Shaping an antibody against a DUF3828 protein

An asparagine at the end of a helix, close to two tryptophans, is the landmark of this site on a DUF3828 domain-containing protein from Epsilonproteobacteria. Our binder is an antibody Fv.

The target sequence: MTRFLKKKAWLFALLLTATLTTASETGSGPENRIENTILSYNRALIEAAKDPNFLKDFSDKSRFEPFAEEKVAQKLYIWIKSWHENNLYMDAELLEIEFEKVDITDKKAEVSTREIWKYRYFRHVDINRTTEAWPPAKIYYKVKYLLNFTDGNWKIESIKVLSEREEKL

The starting binder: VH: EVQLVESGGGLVQPKGSLKLSCAASGFDFEVYFMNWVRQAPGKGLEWVARIFITIHGGVTYYADSVKDRFTISRDDSQSMLYLQMNNLKTEDTAMYYCVRNVYYYWGQGTSVTVSS VL: DIQMTQSPASLSASVGETVTITCRASGNIKGVLAWFQQKQGKSPQLLVYNANNLADGVPSRFSGSGSGTQYSLKINSLQPEDFGSYYCQHESIVSWTFGGGTKLEIK

In silico complex, binder last:
């Protein structure tokens, strides 16, 4: 059991997301806008991952296009679809996110974060019943985001998990 | 129409090796977990191995009876599932089925006989 | 790991009879159970998923029921094409477990 759970957690590390309770002030500065792009991506992924109706409402990558470039948006869509097509859904909560570094050079940005997540997987047995597919786990990430400023918006070009550590709950 | 077509079965001696293939069509192969299931002559069904989606890390799981001898793999660009079988034993003699996760579509099977 | 105990191992019945096949799990599987039919020389085919949902194209004379550790497949008004082997199956996220099977023979 334990070894399989640990392997399972490694599979899921790349795309987990957050609800940050406090964003920086809503200034127009590029650092705040970049952080808000990452938070918007996180929120959208959390909502999509647990929603059994997501694929009924969205048949392509369009939900992710406001904050991600085409390749990333497509990967996010396929990632969600891959879970949902196998009757697996994720209930995730961001416990902490720290923007450790935000480097902006012209129209490009590199962001390093430290993130703490709690997540579990569940499946639907029927329209009204769910069952736990994987016990809750806590996971610690260091993440690097690359973003481009295109047509007045910062969009995520890549997401790379630099390190991860899972803690059983 | 969902289709799964296994191939690569045959007669092989103990301690030999064999690689099975499964060609998938009619569905988006890259988004489904895939499985191998086997059935020895006159016996019941036995799950052998599972492979997850490549974008999820492509993690694999095996039945204890085949662990460290069998390797499941996939090639999403060609919609192919594979089972590399090494150090074969007579108890590995079976019909091997490729099975899609969810709705459980099965191929027709490919026969493997491990005999001196 | 969950083990599935299926009974009976074999069953004989006449056309028109009603038969029931049972499957017991070693722990609570919360309705995550499927039934498969395998006719002689053919691949298995899905009959029921999530304990009580008929797969597309399966005749209504088939029904699944159960909860917790006890599950059943019922075949009403048995037809000649129903003979063959039946398997229950539980799926965890990492593996599948099959029952030992039930061979249904038509008298």
């Amino acid at each position: 059991m334990t070894r399989f759970l640990k392997k399972k957690a490694w599979l899921f590390a790349l795309l987990l997301t957050a609800t940050l309770t406090t964003a920086s002030e809503t200034g127009s500065g590029p650092e705040n806008r970049i952080e808000n792009t990452i938070l918007s991506y996180n929120r959208a992924l959390i909502e999509a991952a647990k929603d059994p109706n997501f694929l009924k409402d969205f048949s392509d990558k369009s939900r992710f296009e406001p904050f991600a470039e085409e390749k990333v948006a497509q990967k996010l869509y396929i990632w969600i679809k891959s879970w949902h097509e196998n009757n697996l859904y994720m209930d995730a909560e961001l416990l902490e996110i720290e923007f450790e570094k935000v480097d902006i050079t012209d129209k490009k940005a590199e962001v390093s974060t430290r993130e703490i997540w709690k997540y579990r997987y569940f499946r639907h047995v029927d329209i009204n019943r769910t069952t736990e597919a994987w016990p809750p786990a806590k996971i610690y990430y260091k993440v690097k985001y690359l973003l481009n400023f295109t047509d007045g918006n910062w969009k995520i070009e890549s997401i790379k998990v630099l390190s991860e550590r899972e803690e059983k709950l | 129409e969902v289709q799964l077509v296994e191939s690569g079965g045959g007669l092989v001696q103990p301690k030999g090796s064999l690689k099975l293939s499964c060609a998938a069509s009619g569905f988006d192969f890259e988004v489904y977990f895939m499985n191998w299931v086997r059935q020895a002559p006159g016996k019941g069904l036995e799950w052998v191995a599972r492979i997850f989606i490549t974008i999820h890390g492509g993690v694999t799981y095996y039945a204890d009876s085949v662990k460290d001898r069998f390797t499941i793999s996939r090639d999403d660009s060609q919609s192919m599932l594979y089972l590399q079988m090494n150090n074969l034993k007579t108890e590995d003699t079976a019909m091997y089925y490729c099975v899609r996760n969810v709705y459980y579509y099965w191929g027709q099977g490919t026969s493997v006989t491990v005999s001196s | 790991d969950i083990q599935m105990t299926q009974s009976p191992a074999s069953l004989s019945a006449s056309v028109g009879e009603t038969v029931t096949i049972t499957c017991r799990a070693s722990g609570n599987i919360k309705g995550v159970l499927a039934w498969f039919q395998q006719k002689q020389g053919k691949s298995p085919q899905l009959l029921v998923y999530n304990a009580n949902n008929l797969a597309d194209g399966v005749p209504s004379r088939f029904s699944g029921s159960g909860s917790g550790t006890q599950y059943s497949l019922k075949i009403n008004s048995l037809q000649p094409e129903d003979f063959g082997s039946y398997y229950c199956q539980h799926e965890s996220i990492v593996s599948w477990t099959f029952g030992g099977g039930t061979k249904l023979e038509i008298k």

All structures and binding effects here are computed, and none has been tested experimentally. Binder residues are marked heavy or light and numbered sequentially along each chain; unmarked residues are the target's.

Heavy Val102 touches Asn86, our landmark, and light Ile93 touches Leu88 and Trp134. Do heavy V102N and light I93M improve or worsen binding?

Prediction: They improve it, and both carry forward. Heavy Asn102 hydrogen-bonds to the Glu85 backbone, while the longer, flexible methionine also reaches Tyr121. Either could explain the gain.

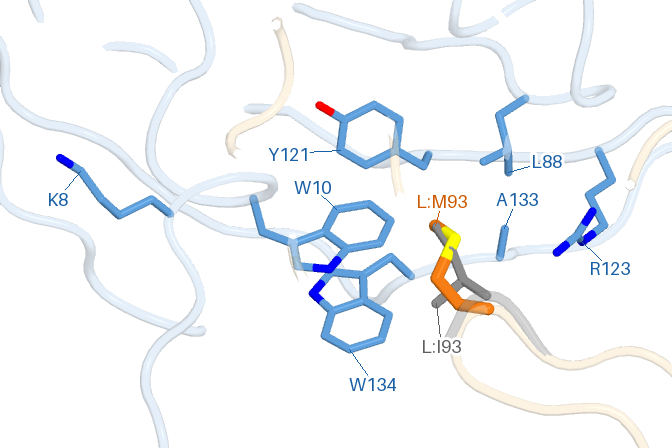
Light I93M near Leu88, Tyr121 and Trp134, with the old side chain gray, the new orange and target residues blue. These views use one predicted model apiece and draw its polar contacts as dashes; the description keeps to bonds found in a majority of the models.

Heavy Val59 touches Lys7, heavy Asn101 hydrogen-bonds to Asn86, and light Gly31 and Val32 graze Val125. Does a mutant with heavy V59G and N101D plus light G31F and V32P gain or lose affinity?

Prediction: It loses a great deal. Light Phe31 reaches Ala133 and Trp134, but the antibody shifts, and losing the Lys7 contact and that hydrogen bond may contribute.

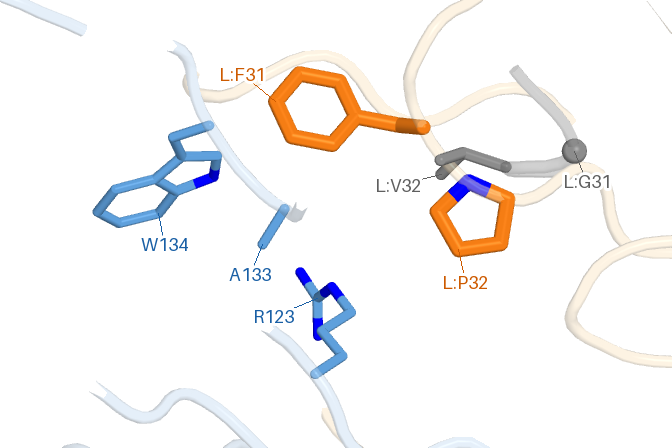
Light G31F and V32P near Arg123, Ala133 and Trp134, with the old binder overlaid on the new pose.

Heavy Ile53 touches Ser82, heavy His56 hydrogen-bonds to Ser82 and Trp83, and light Lys30 meets Thr131. Do heavy I53A and H56K, with light K30Y and the reversion M93I, improve the fit?

Prediction: No, binding worsens sharply. Light Tyr30 still meets Thr131, but heavy Lys56 trades histidine's bonds for the Trp79 backbone, and light Ile93 gives up Tyr121. Either loss may matter.

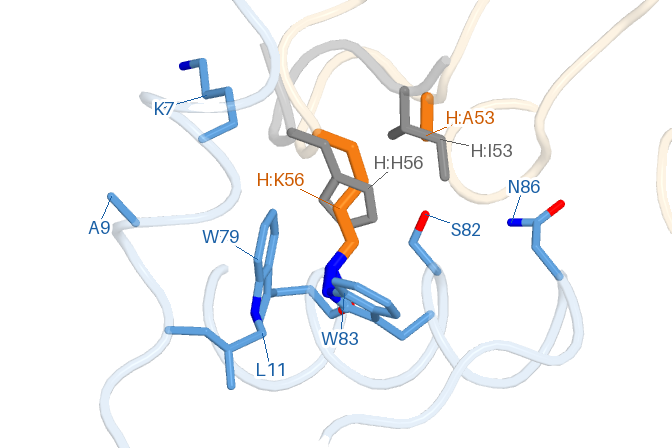
Heavy H56K and I53A near Trp79, Ser82 and Trp83.

Heavy Tyr32 hydrogen-bonds to Glu85, as heavy Asn101 does to Asn86. Would you keep a mutant with heavy Y32K and N101H?

Prediction: Drop it; binding suffers. Lysine forms a salt bridge with Glu85, but histidine merely rests against Asn86. The lost pairing of two amides may outweigh the new charge attraction.

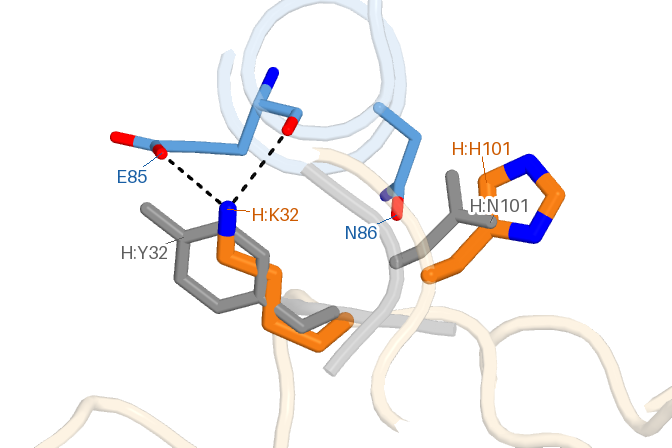
Heavy Y32K and N101H beside Glu85 and Asn86.

Light Glu91 forms a salt bridge with Arg123, which light Ser92 brushes. Do light E91Y and S92T help or hurt binding?

Prediction: They hurt it. Both remain near Arg123, but neutral tyrosine cannot form the salt bridge, the likely cost.

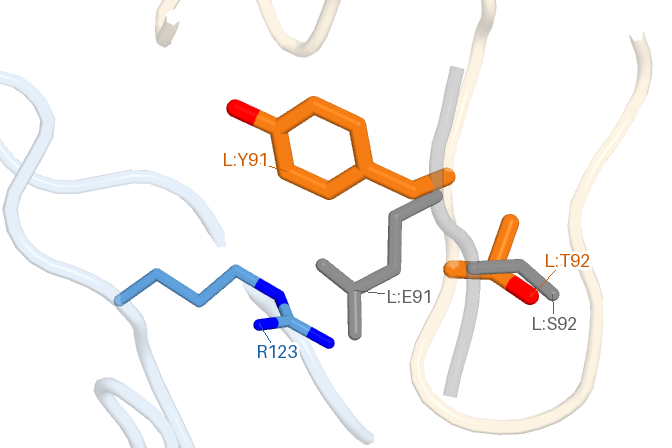
Light E91Y and S92T beside Arg123.

Heavy Ile53 lies against Ser82, and light Ser92 skims Arg123. Is affinity gained or lost with heavy I53Y and light S92P?

Prediction: Much is lost. Tyrosine meets Trp79 instead, the antibody moves, and heavy His56 loses its Trp83 hydrogen bond. The ring may be too bulky, or proline may distort its loop.

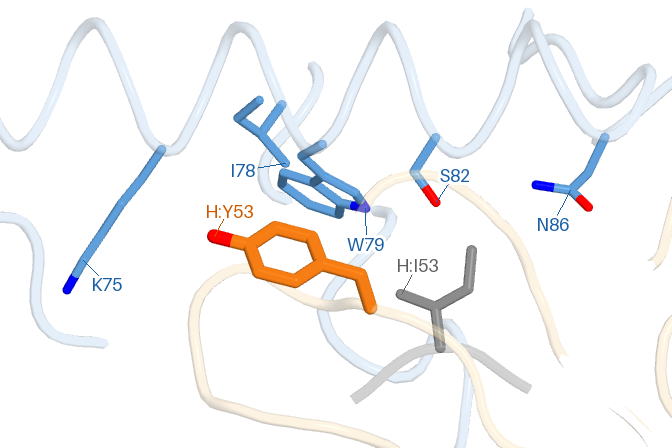
Heavy I53Y near Trp79 and Ser82.

Light Met93 touches Leu88, Tyr121 and Trp134, and light Val94 shares Trp134. Do light M93P and V94P improve complementarity?

Prediction: No, binding is far worse. Light Pro93 touches Arg123 and Trp134 but abandons the others, and light Pro94 leaves Trp134. Consecutive prolines probably lack the reach and flexibility to cover this hydrophobic patch.

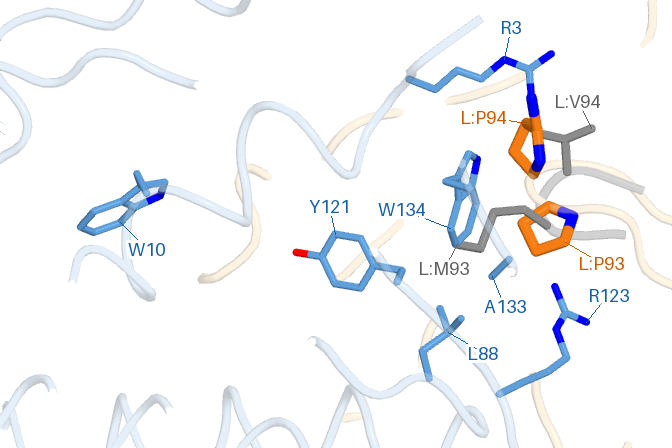
Light M93P and V94P near Leu88, Tyr121, Arg123 and Trp134.

Heavy Glu30 scarcely reaches Ile78, while heavy Ile53 contacts Ser82. Would you keep or drop heavy E30K with I53A?

Prediction: Keep them; binding improves, making this the best design so far. Lysine lies against Ile78, and alanine eases away from Ser82, perhaps letting heavy Val31 and His56 form their new hydrogen bonds to the helix. Heavy I53A also appeared in a losing mutant, so its own contribution is uncertain.

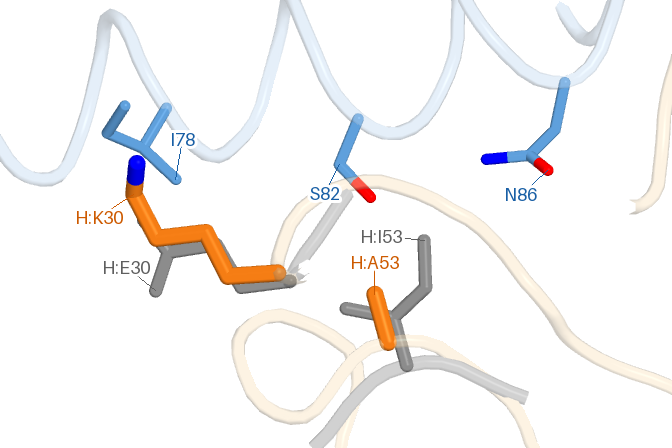
Heavy I53A and E30K near Ile78 and Ser82.

Heavy Phe52 now has no consistent partner, while heavy His56 hydrogen-bonds to Trp79, Ser82 and Trp83. Do heavy F52M and H56Y improve or worsen binding?

Prediction: They worsen it greatly. Methionine finds Trp10, but tyrosine keeps only some of histidine's bonds, and heavy Phe33 loses Trp83. The larger ring may unsettle the packing there.

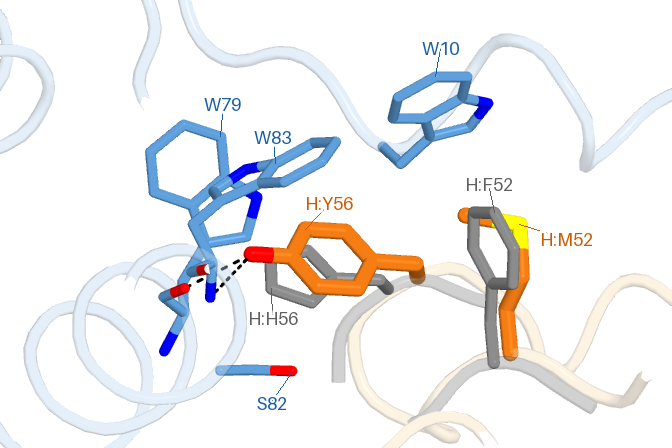
Heavy H56Y and F52M near Trp10, Trp79, Ser82 and Trp83.

Heavy Val59 touches Lys7, and light Met93 nestles among Trp83, Leu88, Tyr121 and Trp134. Does affinity rise or fall with heavy V59P and light M93R?

Prediction: Neither; it is about the same, and the pair is not adopted. The antibody shifts and proline leaves Lys7. Arginine retains Trp134 and forms a salt bridge with Glu166, possibly offsetting the lost packing.

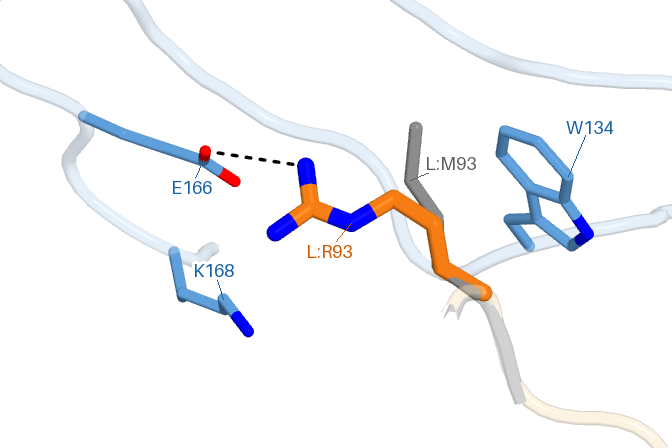
Light M93R near Trp134 and Glu166, with the old binder overlaid on the new pose.

Heavy Tyr32 and His56 hydrogen-bond to the helix, heavy Phe52 lacks a partner, and light Val94 touches Phe4 and Trp134. Do heavy Y32F, F52Y and H56L with light V94I improve the fit?

Prediction: Yes, binding improves, and all four carry forward. Heavy Phe32 touches Glu85, heavy Tyr52 reaches Trp83, heavy Leu56 covers Trp79, Ser82 and Trp83, and light Ile94 retains Trp134. Nonpolar contact with the tryptophans seems to repay the lost hydrogen bonds, though no single substitution can be credited.

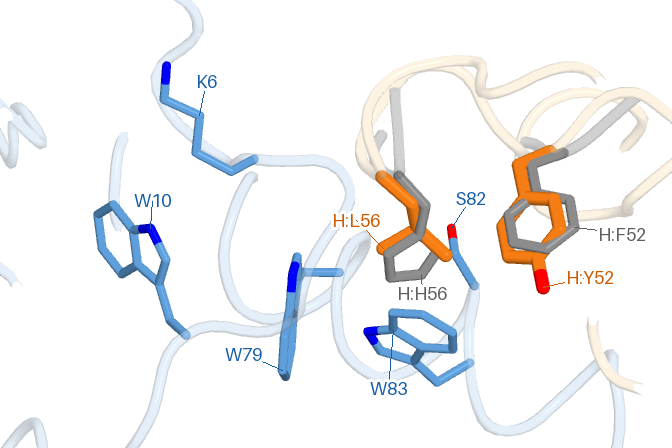
Heavy H56L and F52Y near Trp79, Ser82 and Trp83.

Heavy Phe32 rests on Glu85, and light Ile94 on Trp134. Would you keep heavy F32E with light I94T?

Prediction: Drop them; binding suffers badly. The new glutamate probably repels Glu85, and heavy Val31 and Phe33 lose their backbone bonds to Asn86. The smaller, polar threonine also releases Trp134.

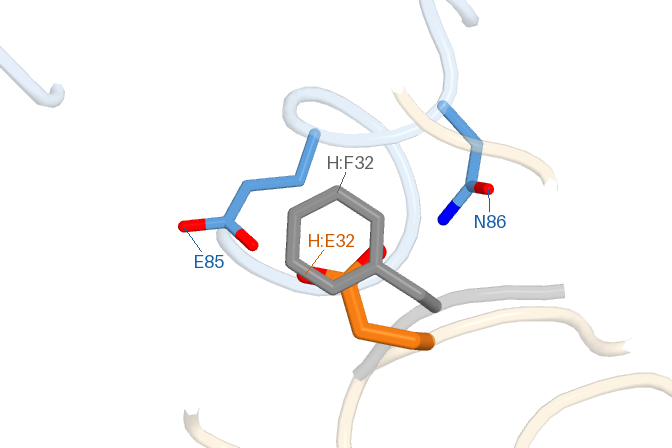
Heavy F32E beside Glu85 and Asn86.

Heavy Leu56 spans Trp79, Ser82 and Trp83, and heavy Asn102 bonds to the Glu85 backbone. Do heavy L56V and N102Y help or hurt?

Prediction: Neither; the mutant looks neutral and is set aside. Valine keeps both tryptophans, while tyrosine exchanges Glu85 for a hydrogen bond to Asn87, apparently an even trade.

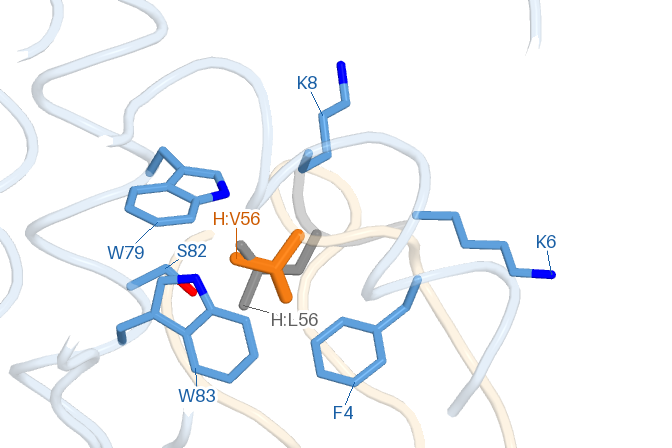
Heavy L56V near Trp79, Ser82 and Trp83.

Heavy Phe32 contacts Glu85, and heavy Phe33 sits against Trp83, Asn86 and Leu88. Does a mutant with heavy F32Y and F33Y gain or lose affinity?

Prediction: It loses affinity. The tyrosines add hydrogen bonds to Glu85 and the Ser82 backbone, but heavy Tyr52 loses Trp83. Burying hydroxyls may cost more than their bonds return.

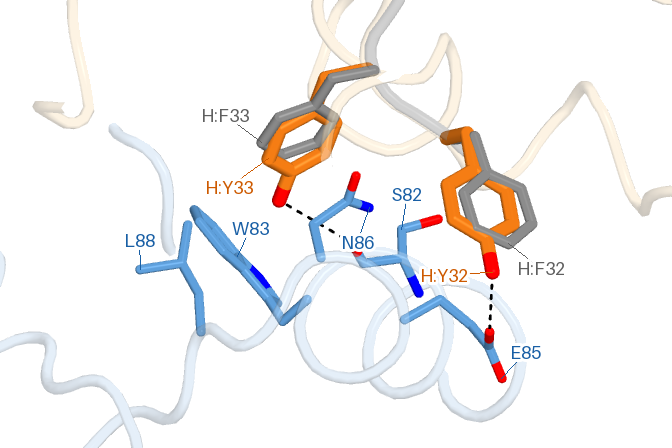
Heavy F33Y and F32Y near Ser82, Trp83, Glu85 and Asn86.

Heavy Val31 touches Lys81, Ser82 and Glu85, and heavy Tyr52 touches Trp83. Do heavy V31A and Y52L improve complementarity?

Prediction: No, binding worsens. Alanine loses Ser82, and leucine meets Phe4 instead of Trp83. The smaller side chains probably cover the helix less well.

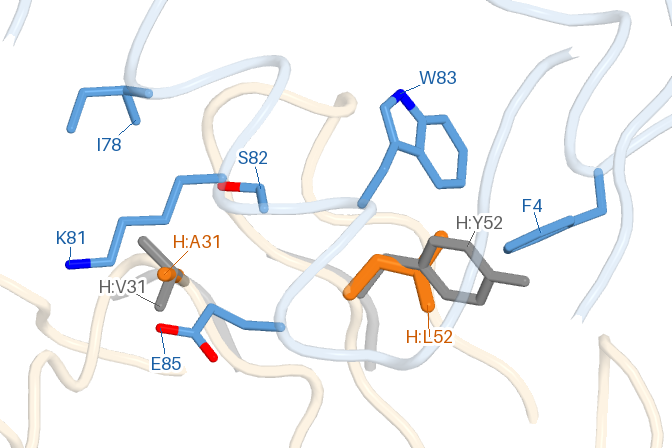
Heavy V31A and Y52L near Phe4, Lys81, Ser82 and Trp83.

Heavy Val31 and Tyr52 hold those same helix contacts, light Gly31 grazes Val125, and the light Ser92 backbone bonds to Arg123. Would you keep heavy V31H and Y52E with light G31F and S92K?

Prediction: Drop them; binding suffers severely. Histidine reaches Ile78 and phenylalanine Val125, but glutamate and lysine find no lasting partners. Heavy Asp28 also loses its Lys81 salt bridge, so the damage is probably shared.

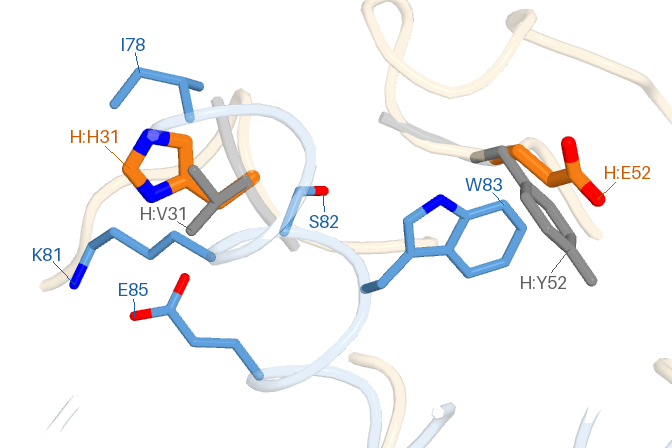
Heavy V31H and Y52E near Ile78, Lys81, Ser82 and Trp83.

Heavy Asp28 pairs with Lys81, and light Glu91 lies against Arg123. Do heavy D28W and light E91D improve or worsen binding?

Prediction: They worsen it greatly. Tryptophan touches Tyr77, Ile78 and Lys81, and light Asp91 bonds to Arg123 through its backbone. However, the Lys81 salt bridge disappears and light Met93 loses Trp83 and Tyr121, which likely outweighs those gains.

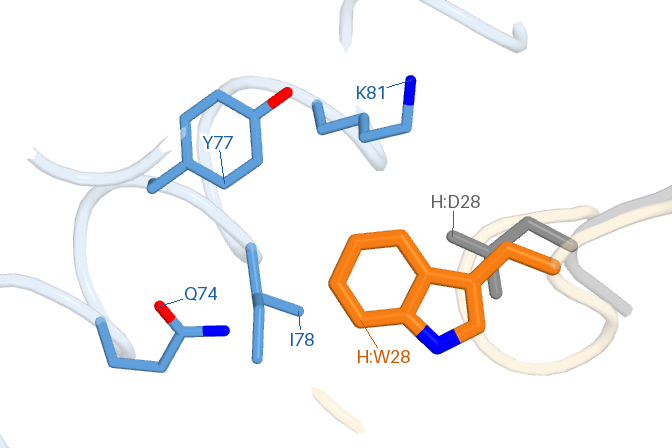
Heavy D28W near Tyr77, Ile78 and Lys81.

The best design overall carries heavy E30K, Y32F, F52Y, I53A, H56L and V102N with light I93M and V94I. Its interface is modelled with confidence, and it is predicted to bind far better than the start.

Its sequence: VH: EVQLVESGGGLVQPKGSLKLSCAASGFDFKVFFMNWVRQAPGKGLEWVARIYATILGGVTYYADSVKDRFTISRDDSQSMLYLQMNNLKTEDTAMYYCVRNNYYYWGQGTSVTVSS VL: DIQMTQSPASLSASVGETVTITCRASGNIKGVLAWFQQKQGKSPQLLVYNANNLADGVPSRFSGSGSGTQYSLKINSLQPEDFGSYYCQHESMISWTFGGGTKLEIK

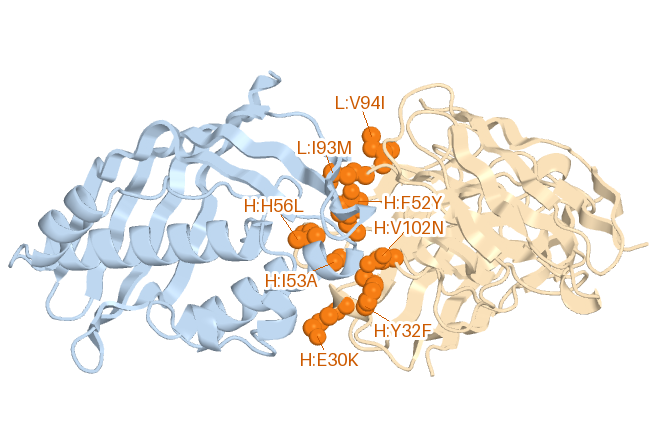
The final complex, with the target pale blue, the binder pale orange and side chains that differ from the start as orange spheres.

What, then, does this target want? Along its helix, the predictions favor heavy Asp28 opposite Lys81, heavy Val31 against Ser82, and hydrogen bonds to Asn86 from heavy Asn101 and the backbone of heavy positions 31 and 33. Around Trp79 and Trp83, they favor heavy Phe33 and Tyr52, with an aliphatic side chain at heavy 56. Heavy Lys30 and Ala53 do well together, and heavy 102 suits a side chain that can hydrogen-bond. On the strands, they favor light Glu91 beside Arg123 and hydrophobic light Met93 and Ile94 at Trp134, although arginine at light 93 appears tolerable.

The predictions argue against an acid facing Glu85, paired prolines at Trp134, and trading the Lys81 salt bridge or the Asn86 hydrogen bonds for extra bulk. Because every mutant combines substitutions, each of these preferences remains an inference.